# Antibody Fv variants against an Acidobacteriota response regulatory domain-containing protein

Target, a response regulatory domain-containing protein from Acidobacteriota: MSTRPRRDRPLVLIVDDDLASRELLASYLEPEGYAVVIVSSGTAAIEEARRLLPDLVVTDVLMPGHGGLQTLFVLRNMPETSEIPAIVVSGISPRILDLMPAAAYLVKPVERQKFVETVLNCLNFPSAKKPDRLPH

Starting Fv, with heavy and light chains each numbered sequentially: VH: QVQLVQSEAEVKKPGSSVKVSCKASGGSPDFDIISWVRQAPGQGLEWMGGIIPMYDVANYAQKFQGRVTITADKSTSTAYMELSSLRSEDTAVYYCARNDGNGFVSFGRMLAYWGQGTLVTVSS VL: DIQMTQSPSSLSASVGDRVTITCRASQSISLLLNWYQQKPGKAPKLLIYAASTLQSGVPSRFSGSGSGTDFTLTISSLQPEDFATYYCQQGYSRYLTFGQGTKVEIK

Co-folded model of the target and the binder:
Amino acid sequence: MSTRPRRDRPLVLIVDDDLASRELLASYLEPEGYAVVIVSSGTAAIEEARRLLPDLVVTDVLMPGHGGLQTLFVLRNMPETSEIPAIVVSGISPRILDLMPAAAYLVKPVERQKFVETVLNCLNFPSAKKPDRLPH
Amino acid sequence: QVQLVQSEAEVKKPGSSVKVSCKASGGSPDFDIISWVRQAPGQGLEWMGGIIPMYDVANYAQKFQGRVTITADKSTSTAYMELSSLRSEDTAVYYCARNDGNGFVSFGRMLAYWGQGTLVTVSS
Amino acid sequence: DIQMTQSPSSLSASVGDRVTITCRASQSISLLLNWYQQKPGKAPKLLIYAASTLQSGVPSRFSGSGSGTDFTLTISSLQPEDFATYYCQQGYSRYLTFGQGTKVEIK
Repeated sequence: MSTRPRRDRPLVLIVDDDLASRELLASYLEPEGYAVVIVSSGTAAIEEARRLLPDLVVTDVLMPGHGGLQTLFVLRNMPETSEIPAIVVSGISPRILDLMPAAAYLVKPVERQKFVETVLNCLNFPSAKKPDRLPH
Repeated sequence: QVQLVQSEAEVKKPGSSVKVSCKASGGSPDFDIISWVRQAPGQGLEWMGGIIPMYDVANYAQKFQGRVTITADKSTSTAYMELSSLRSEDTAVYYCARNDGNGFVSFGRMLAYWGQGTLVTVSS
Repeated sequence: DIQMTQSPSSLSASVGDRVTITCRASQSISLLLNWYQQKPGKAPKLLIYAASTLQSGVPSRFSGSGSGTDFTLTISSLQPEDFATYYCQQGYSRYLTFGQGTKVEIK
């Protein structure tokens, strides 16, 4: 059973196949003192999450091959990663969060202040337990 | 078209082990969970555990922790459940079941596809 | 473990009756509840997933509702082929659990 690393700087794993999007999100977080790891696929996200045990995952919903939703499903079924909170980012506002226990849901385009605030909230409340319905 | 075909019924002595196979025809999506559910005569359904074959990640119900091992062989699309230290109360039908590989619908961990069941009888 | 409690344990009803079965979770499971039908000698069959979504091929007389901790399966007009045992199951946790079952007998 993995023991999560103790960290001075929270580690955020960003999963997004769009180069501009993931670089933008990283640029929002690095000045805030977070360590950021970026991957462009669900397969890489699963591998890096197992290796690094990040404090938070930020993933896009739609990616080629392994979608962000399927990636989160796998992570939630692994004992070592199942408690890592996740933020889901989408270009649309579907009611998929009722079916997916994510810590938060953000609609693209993602605004810096809202994103940074959401990340801080998720890191302060890292439980995998989610409310029945997330506010929008 | 997904079909789950299980190995044939077995009669076992107390203290022995049983290994039940579950072969998926038509392949399995990479993110499916193969679950094992048993049902003693006249009793309800009891989840024993499940595995994500692609990552070799298994979870076990606490009641069975230490006695059950769930494995998968991706090359043959076959999952296995092995139950050790058999007792008479382990007499049951053992089902394998699979969720849908679609990540959206799979979050609820519904068991969409079921094998035909394998009767394991534990008697002296 | 998330415990799932069904009510009633059994019932008898006539063809055409409306039948209601309830399922209660020991903690919130959002909408992540599934319903199954099992006939004697057969594997269970998925009826409803995500609390209220009918599986393909399931007759529209079956419906599901609820969220959080309290869920209901309703058969609006019971048919002879609906004699079966019904199970709820939560998929919120990676440790799945079933309700104890509700046996529906046709009078």

All structures and outcomes here are computed predictions, not laboratory measurements.

1. Heavy F31Y and heavy F107V. In CDR-H1, F31 rests on target H66, Q70 and V74; in CDR-H3, F107 lies against target L69, L72, F73, M100 and P101. Relative to the starting design, the pair makes the predicted interaction weaker and is dropped. Y31 keeps the same partners, while V107 reaches only target L99 and M100. Valine is probably too small to cover this hydrophobic patch.

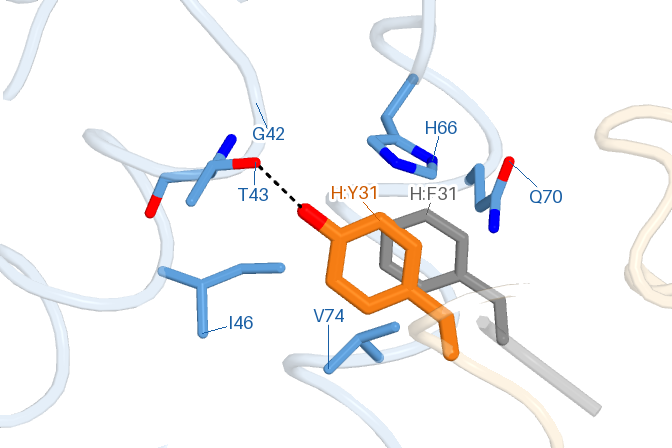
Heavy F31Y near target H66, Q70 and V74, with the old side chain in gray, the new one in orange and target residues in blue. Dashes in these pictures mark polar contacts in a single prediction; the text follows the consensus of the predictions, so the two can differ.

2. Heavy G108A and light S30R. G108, in CDR-H3, has no lasting target contact, and S30, in CDR-L1, hydrogen-bonds to the backbone of target D98. Predicted binding is up, and both substitutions carry forward. A108 stays out of contact, while R30 bonds to the target M100 backbone. Light L32 gains target P101, and light R94 bonds to target S82. Arginine's reach may suit the exposed backbone here, though alanine could also help by stiffening CDR-H3.

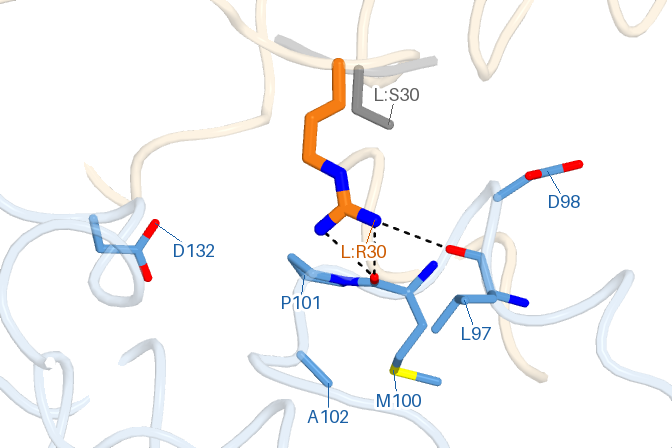
Light S30R near target D98, M100 and P101.

3. Heavy F31R and heavy R109Y. F31 sits on target H66, Q70 and V74. R109, in CDR-H3, hydrogen-bonds to target N77, close to the like charge of target R76. This variant is predicted to bind less favorably than the best design so far. Y109 keeps the N77 bond and adds target F73, but R31 only grazes target G65 and Q70, and light R30 loses its M100 bond. Lost aromatic packing at 31 may outweigh any relief of charge repulsion.

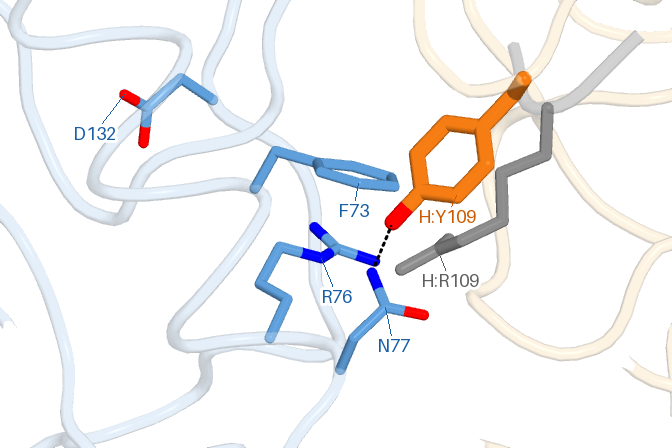
Heavy R109Y near target F73, R76 and N77.

4. Light L31I and light S93Q. L31, in CDR-L1, leans on target L99, while S93, in CDR-L3, has no stable partner. The modelled grip on the target neither tightens nor loosens, and neither substitution is kept. I31 touches target D98 as well as L99, Q93 stays free, and light L32 loses target P101. Exchanging these similar hydrophobic side chains seems merely to redistribute contacts.

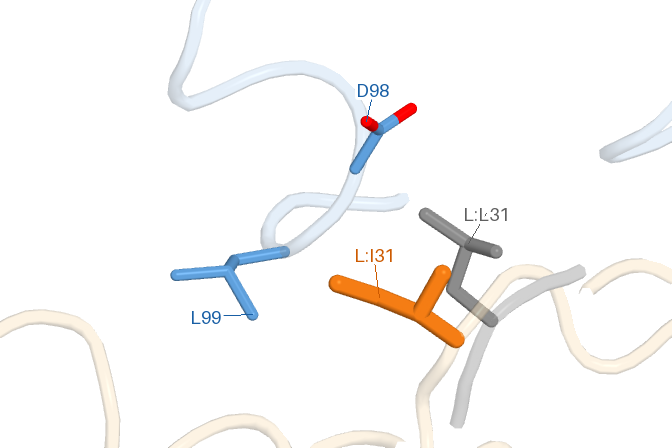
Light L31I beside target D98 and L99.

5. Heavy Y55W and heavy F107V. Y55, in CDR-H2, covers target I46, V74 and M78, and F107 contacts target L72, F73, M100 and P101. With these substitutions, the binder is predicted to grip the target worse. W55 finds no additional partners, and V107 holds only F73 and M100. F107V is shared with variant 1, which points toward the missing ring as the cost, though neither variant tests it alone.

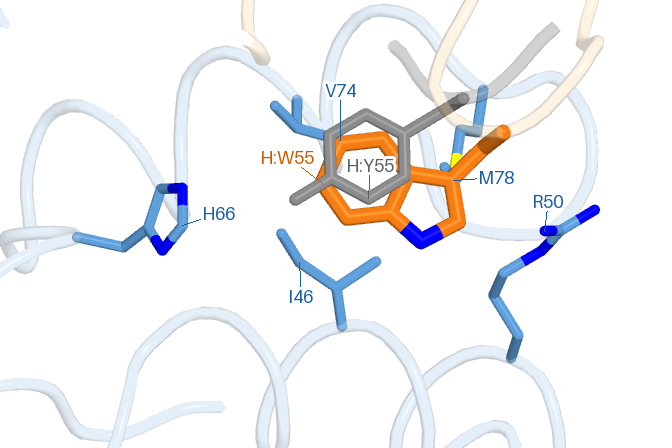
Heavy Y55W near target I46, V74 and M78.

6. Light Q27L and light R30I. Both are in CDR-L1, where Q27 makes no consistent target contact and R30 bonds to the target M100 backbone. Set against the best design so far, this variant is a weaker predicted binder. L27 gains nothing, and I30 only brushes target D98 through P101. Isoleucine's side chain cannot donate a hydrogen bond, so it is probably a poor partner for exposed backbone.

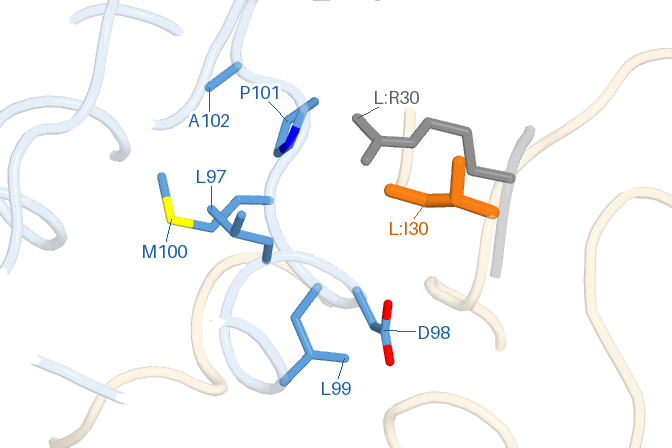
Light R30I near target D98, L99, M100 and P101.

7. Heavy R109A and light Y92A. R109 bonds to target N77, and Y92, in CDR-L3, uses its own backbone to bond to target R76. Relative to the best design so far, the pair weakens the computed interaction. A92 preserves the backbone bond, but A109 loses N77 and scarcely reaches target F73. Light R30 shifts its bond from target M100 to D98. The N77 bond may be worth the nearby like charge, although losing the tyrosine ring could also matter.

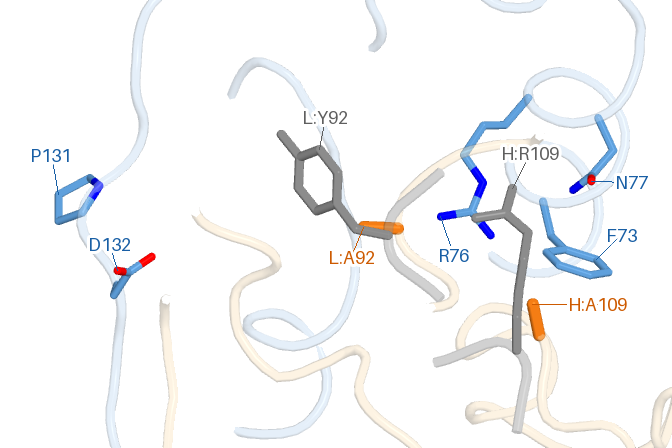
Heavy R109A and light Y92A near target F73, R76 and N77.

8. Light L31I and light S93F. L31 contacts target L99, and S93 has no regular contact. Here predicted binding is down. I31 again touches target D98 and L99, and F93 finds no partner. Heavy F31 even gains target L69, and heavy Y55 bonds to target Q70. Since this differs from variant 4 only at light 93, phenylalanine appears less suitable there than glutamine, for reasons the contacts do not reveal.

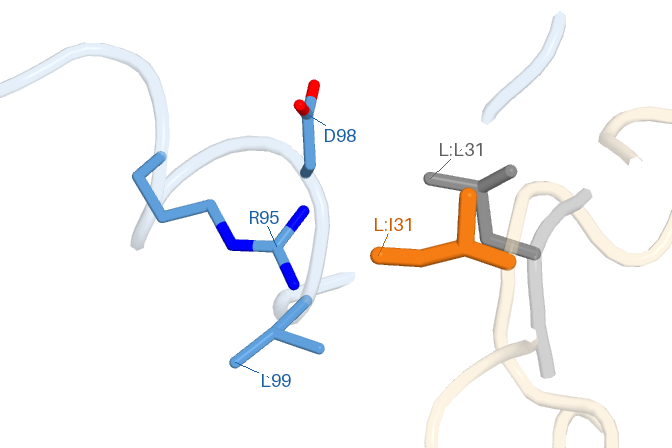
Light L31I near target R95, D98 and L99.

9. Light L32G and light Y92P. L32, in CDR-L1, rests against target P101, and the Y92 backbone bonds to target R76. The modelled complex is less favorable than that of the best design so far. G32 hardly reaches target L99, and P92 loses contact. The bonds from heavy R109 to target N77 and light R94 to target S82 also disappear. Glycine removes a packing surface and proline constrains the backbone, so both light-chain loops may sit less well.

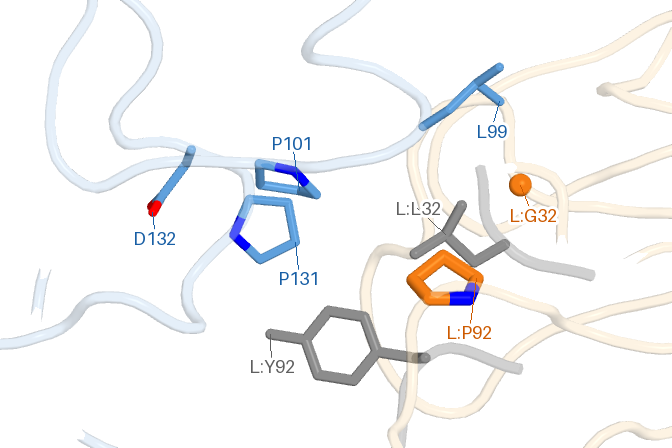
Light Y92P and L32G near target L99, P101, P131 and D132.

10. Heavy V105H and light L32I. V105, in CDR-H3, has no steady partner, while L32 contacts target P101. The predicted grip on the target loosens. H105 stays out of contact, I32 touches target L99 instead of P101, and heavy Y55 loses target M78. Isoleucine branches closer to the backbone than leucine and may fit this spot less well, though histidine's share of the outcome is unknown.

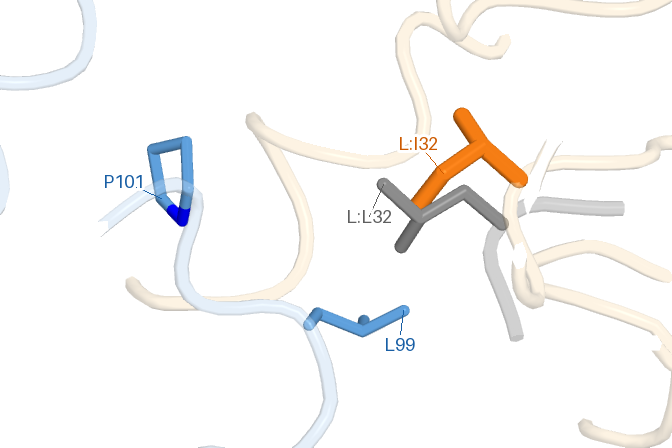
Light L32I beside target L99 and P101.

11. Heavy F104L and heavy V105E. In CDR-H3, F104 sits against target L69, I96 and L99, and neighboring V105 lacks a stable contact. With this pair, the binder is expected to grip the target better, and both substitutions carry forward. L104 keeps all three partners and adds target R95 and M100, while E105 just skims L99. Flexible leucine may settle between the helices better than a flat ring, and glutamate may benefit from the positive charge of nearby R95.

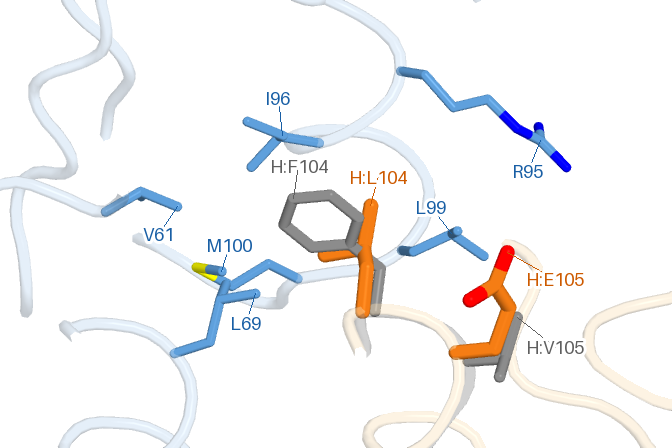
Heavy F104L and V105E near target L69, R95, I96, L99 and M100.

12. Heavy G103R and heavy F107A. G103, in CDR-H3, grazes target L69, while F107 spans target L69, L72, F73, M100 and P101. Compared with the best design so far, now variant 11, this is predicted to be a weaker binder. R103 finds no partner, and A107 is left with a bond from its backbone to target R76. Heavy L104 and light R30 both lose target M100. As with valine, a small residue at 107 probably leaves the hydrophobic patch underfilled.

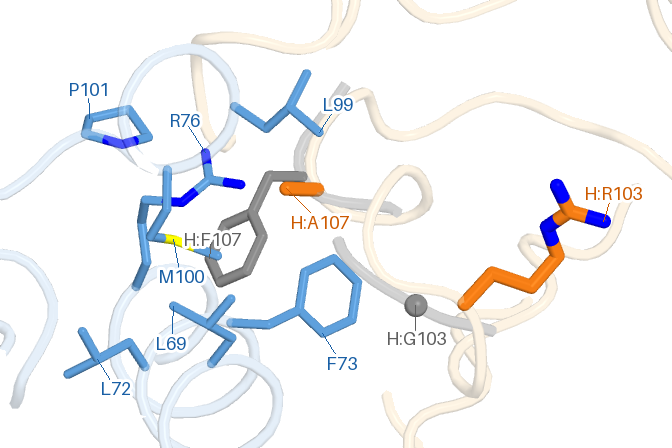
Heavy F107A and G103R near target L69, L72, F73, R76 and M100.

13. Heavy N99L and light L32F. N99, in CDR-H3, lightly touches target F73, and L32 contacts target L99 and P101. The pair makes the predicted interaction weaker than in the best design so far. Heavy L99 now packs against F73, but heavy R109 loses that contact while gaining a bond to the target R76 backbone. F32 keeps only target L99, which light L31 loses. The new side chains may displace their neighbors instead of adding useful packing.

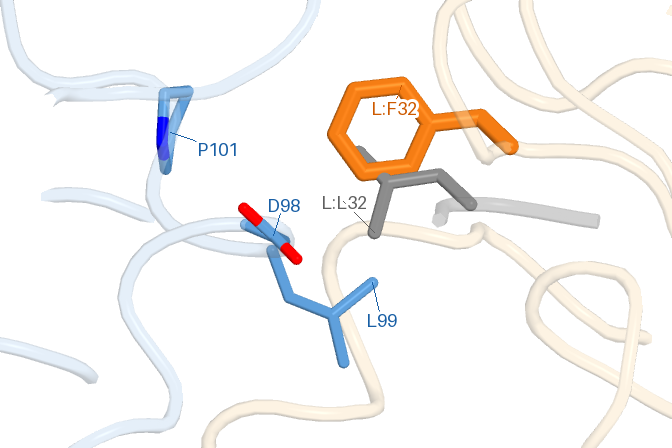
Light L32F near target D98, L99 and P101.

14. Heavy I52V and light R94H. I52, in CDR-H2, touches target N77. R94, in CDR-L3, lies along target R76, N77 and P79 and bonds to target S82. Computed binding is down for this pair. V52 keeps N77 and adds target M78. H94 bonds to target S82 and E83 but leaves R76, N77 and P79, and heavy N59 loses its bond to the N77 backbone. A looser hold around N77 is a plausible cause.

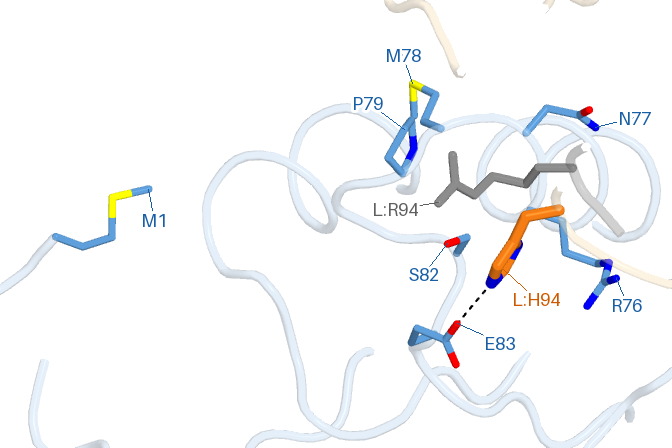
Light R94H near target R76, N77, P79, S82 and E83.

15. Heavy F31Y and heavy N102V. F31 now rests on target I46, Q70 and V74, and N102, in CDR-H3, has no lasting contact. The variant is predicted to bind more favorably than the best design so far, and both substitutions carry forward. Y31 keeps the same partners, while V102 packs against target Q70 and F73. Heavy F107 loses target P101, and light R30 its M100 bond. Valine's new packing on the helix is the likelier benefit, though it is not tested separately.

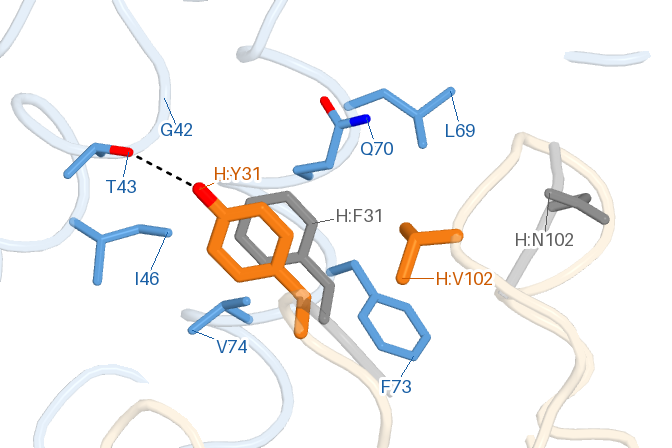
Heavy F31Y and N102V near target I46, Q70, F73 and V74.

16. Heavy Y55R and light Y92F. Y55 covers target I46, V74 and M78, while Y92 contacts target P101 and bonds through its backbone to target R76. The predicted grip loosens sharply. R55 makes only glancing contacts, F92 makes no steady ones, and heavy N59, L104 and F107 each lose a partner. Arginine probably suits this hydrophobic surface poorly, especially beside positive target R50, though the missing tyrosine hydroxyl at 92 may contribute.

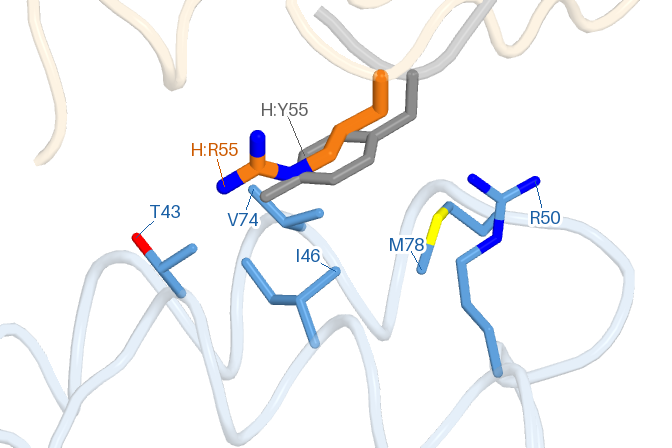
Heavy Y55R near target I46, R50, V74 and M78.

17. Heavy I33V and light Y92R. I33, in CDR-H1, touches target F73 and N77, and Y92 engages target R76 and P101. With these substitutions, the binder is expected to grip the target worse. V33 keeps both partners. R92 leaves R76 and P101 to bond to the target D132 backbone, close to the like charge of target R133. That exchange, with its possible repulsion, is the more likely cost.

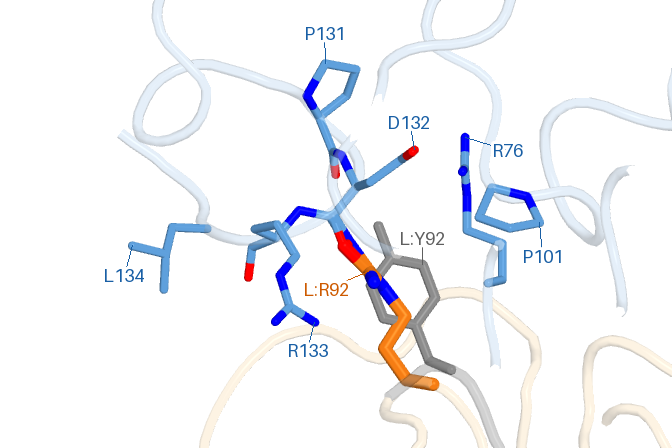
Light Y92R near target R76, P101, D132 and R133.

The best design overall is variant 15, with a confidently modelled interface and much stronger predicted binding than the start. It carries heavy F31Y, N102V, F104L, V105E and G108A, and light S30R.

Final Fv: VH: QVQLVQSEAEVKKPGSSVKVSCKASGGSPDYDIISWVRQAPGQGLEWMGGIIPMYDVANYAQKFQGRVTITADKSTSTAYMELSSLRSEDTAVYYCARNDGVGLESFARMLAYWGQGTLVTVSS VL: DIQMTQSPSSLSASVGDRVTITCRASQSIRLLLNWYQQKPGKAPKLLIYAASTLQSGVPSRFSGSGSGTDFTLTISSLQPEDFATYYCQQGYSRYLTFGQGTKVEIK

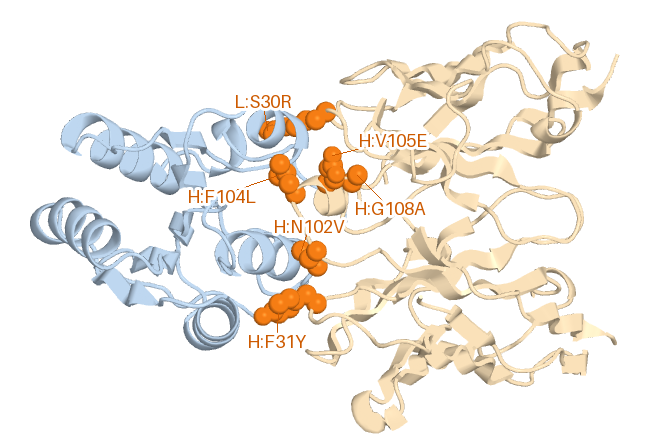
The whole final complex, with the target in pale blue, the binder in pale orange and side chains that differ from the start as orange spheres.

The predictions favor hydrophobic coverage of the target helix from L69 to N77 and the neighboring stretch from R95 to P101. That means a large aromatic at heavy 107, leucine at heavy 104 and light 32, and valine at heavy 102. Aromatics at heavy 31 and 55 cover target I46 and V74.

Around this core, the models favor long polar side chains. In the final complex, light R30 bonds to target Y105 and the L97 backbone, and heavy E105 forms a salt bridge with target R95. Heavy R109 and N59 hold target N77, light R94 bonds to target S82, and light Y92 sits against target R76 and P101.

Because the substitutions come in pairs, most individual preferences remain inferences. The predictions argue against shrinking heavy 107, putting arginine at heavy 31 or 55, placing phenylalanine at light 93, and replacing light R30, L32, Y92 or R94 or heavy R109 with the residues tried here.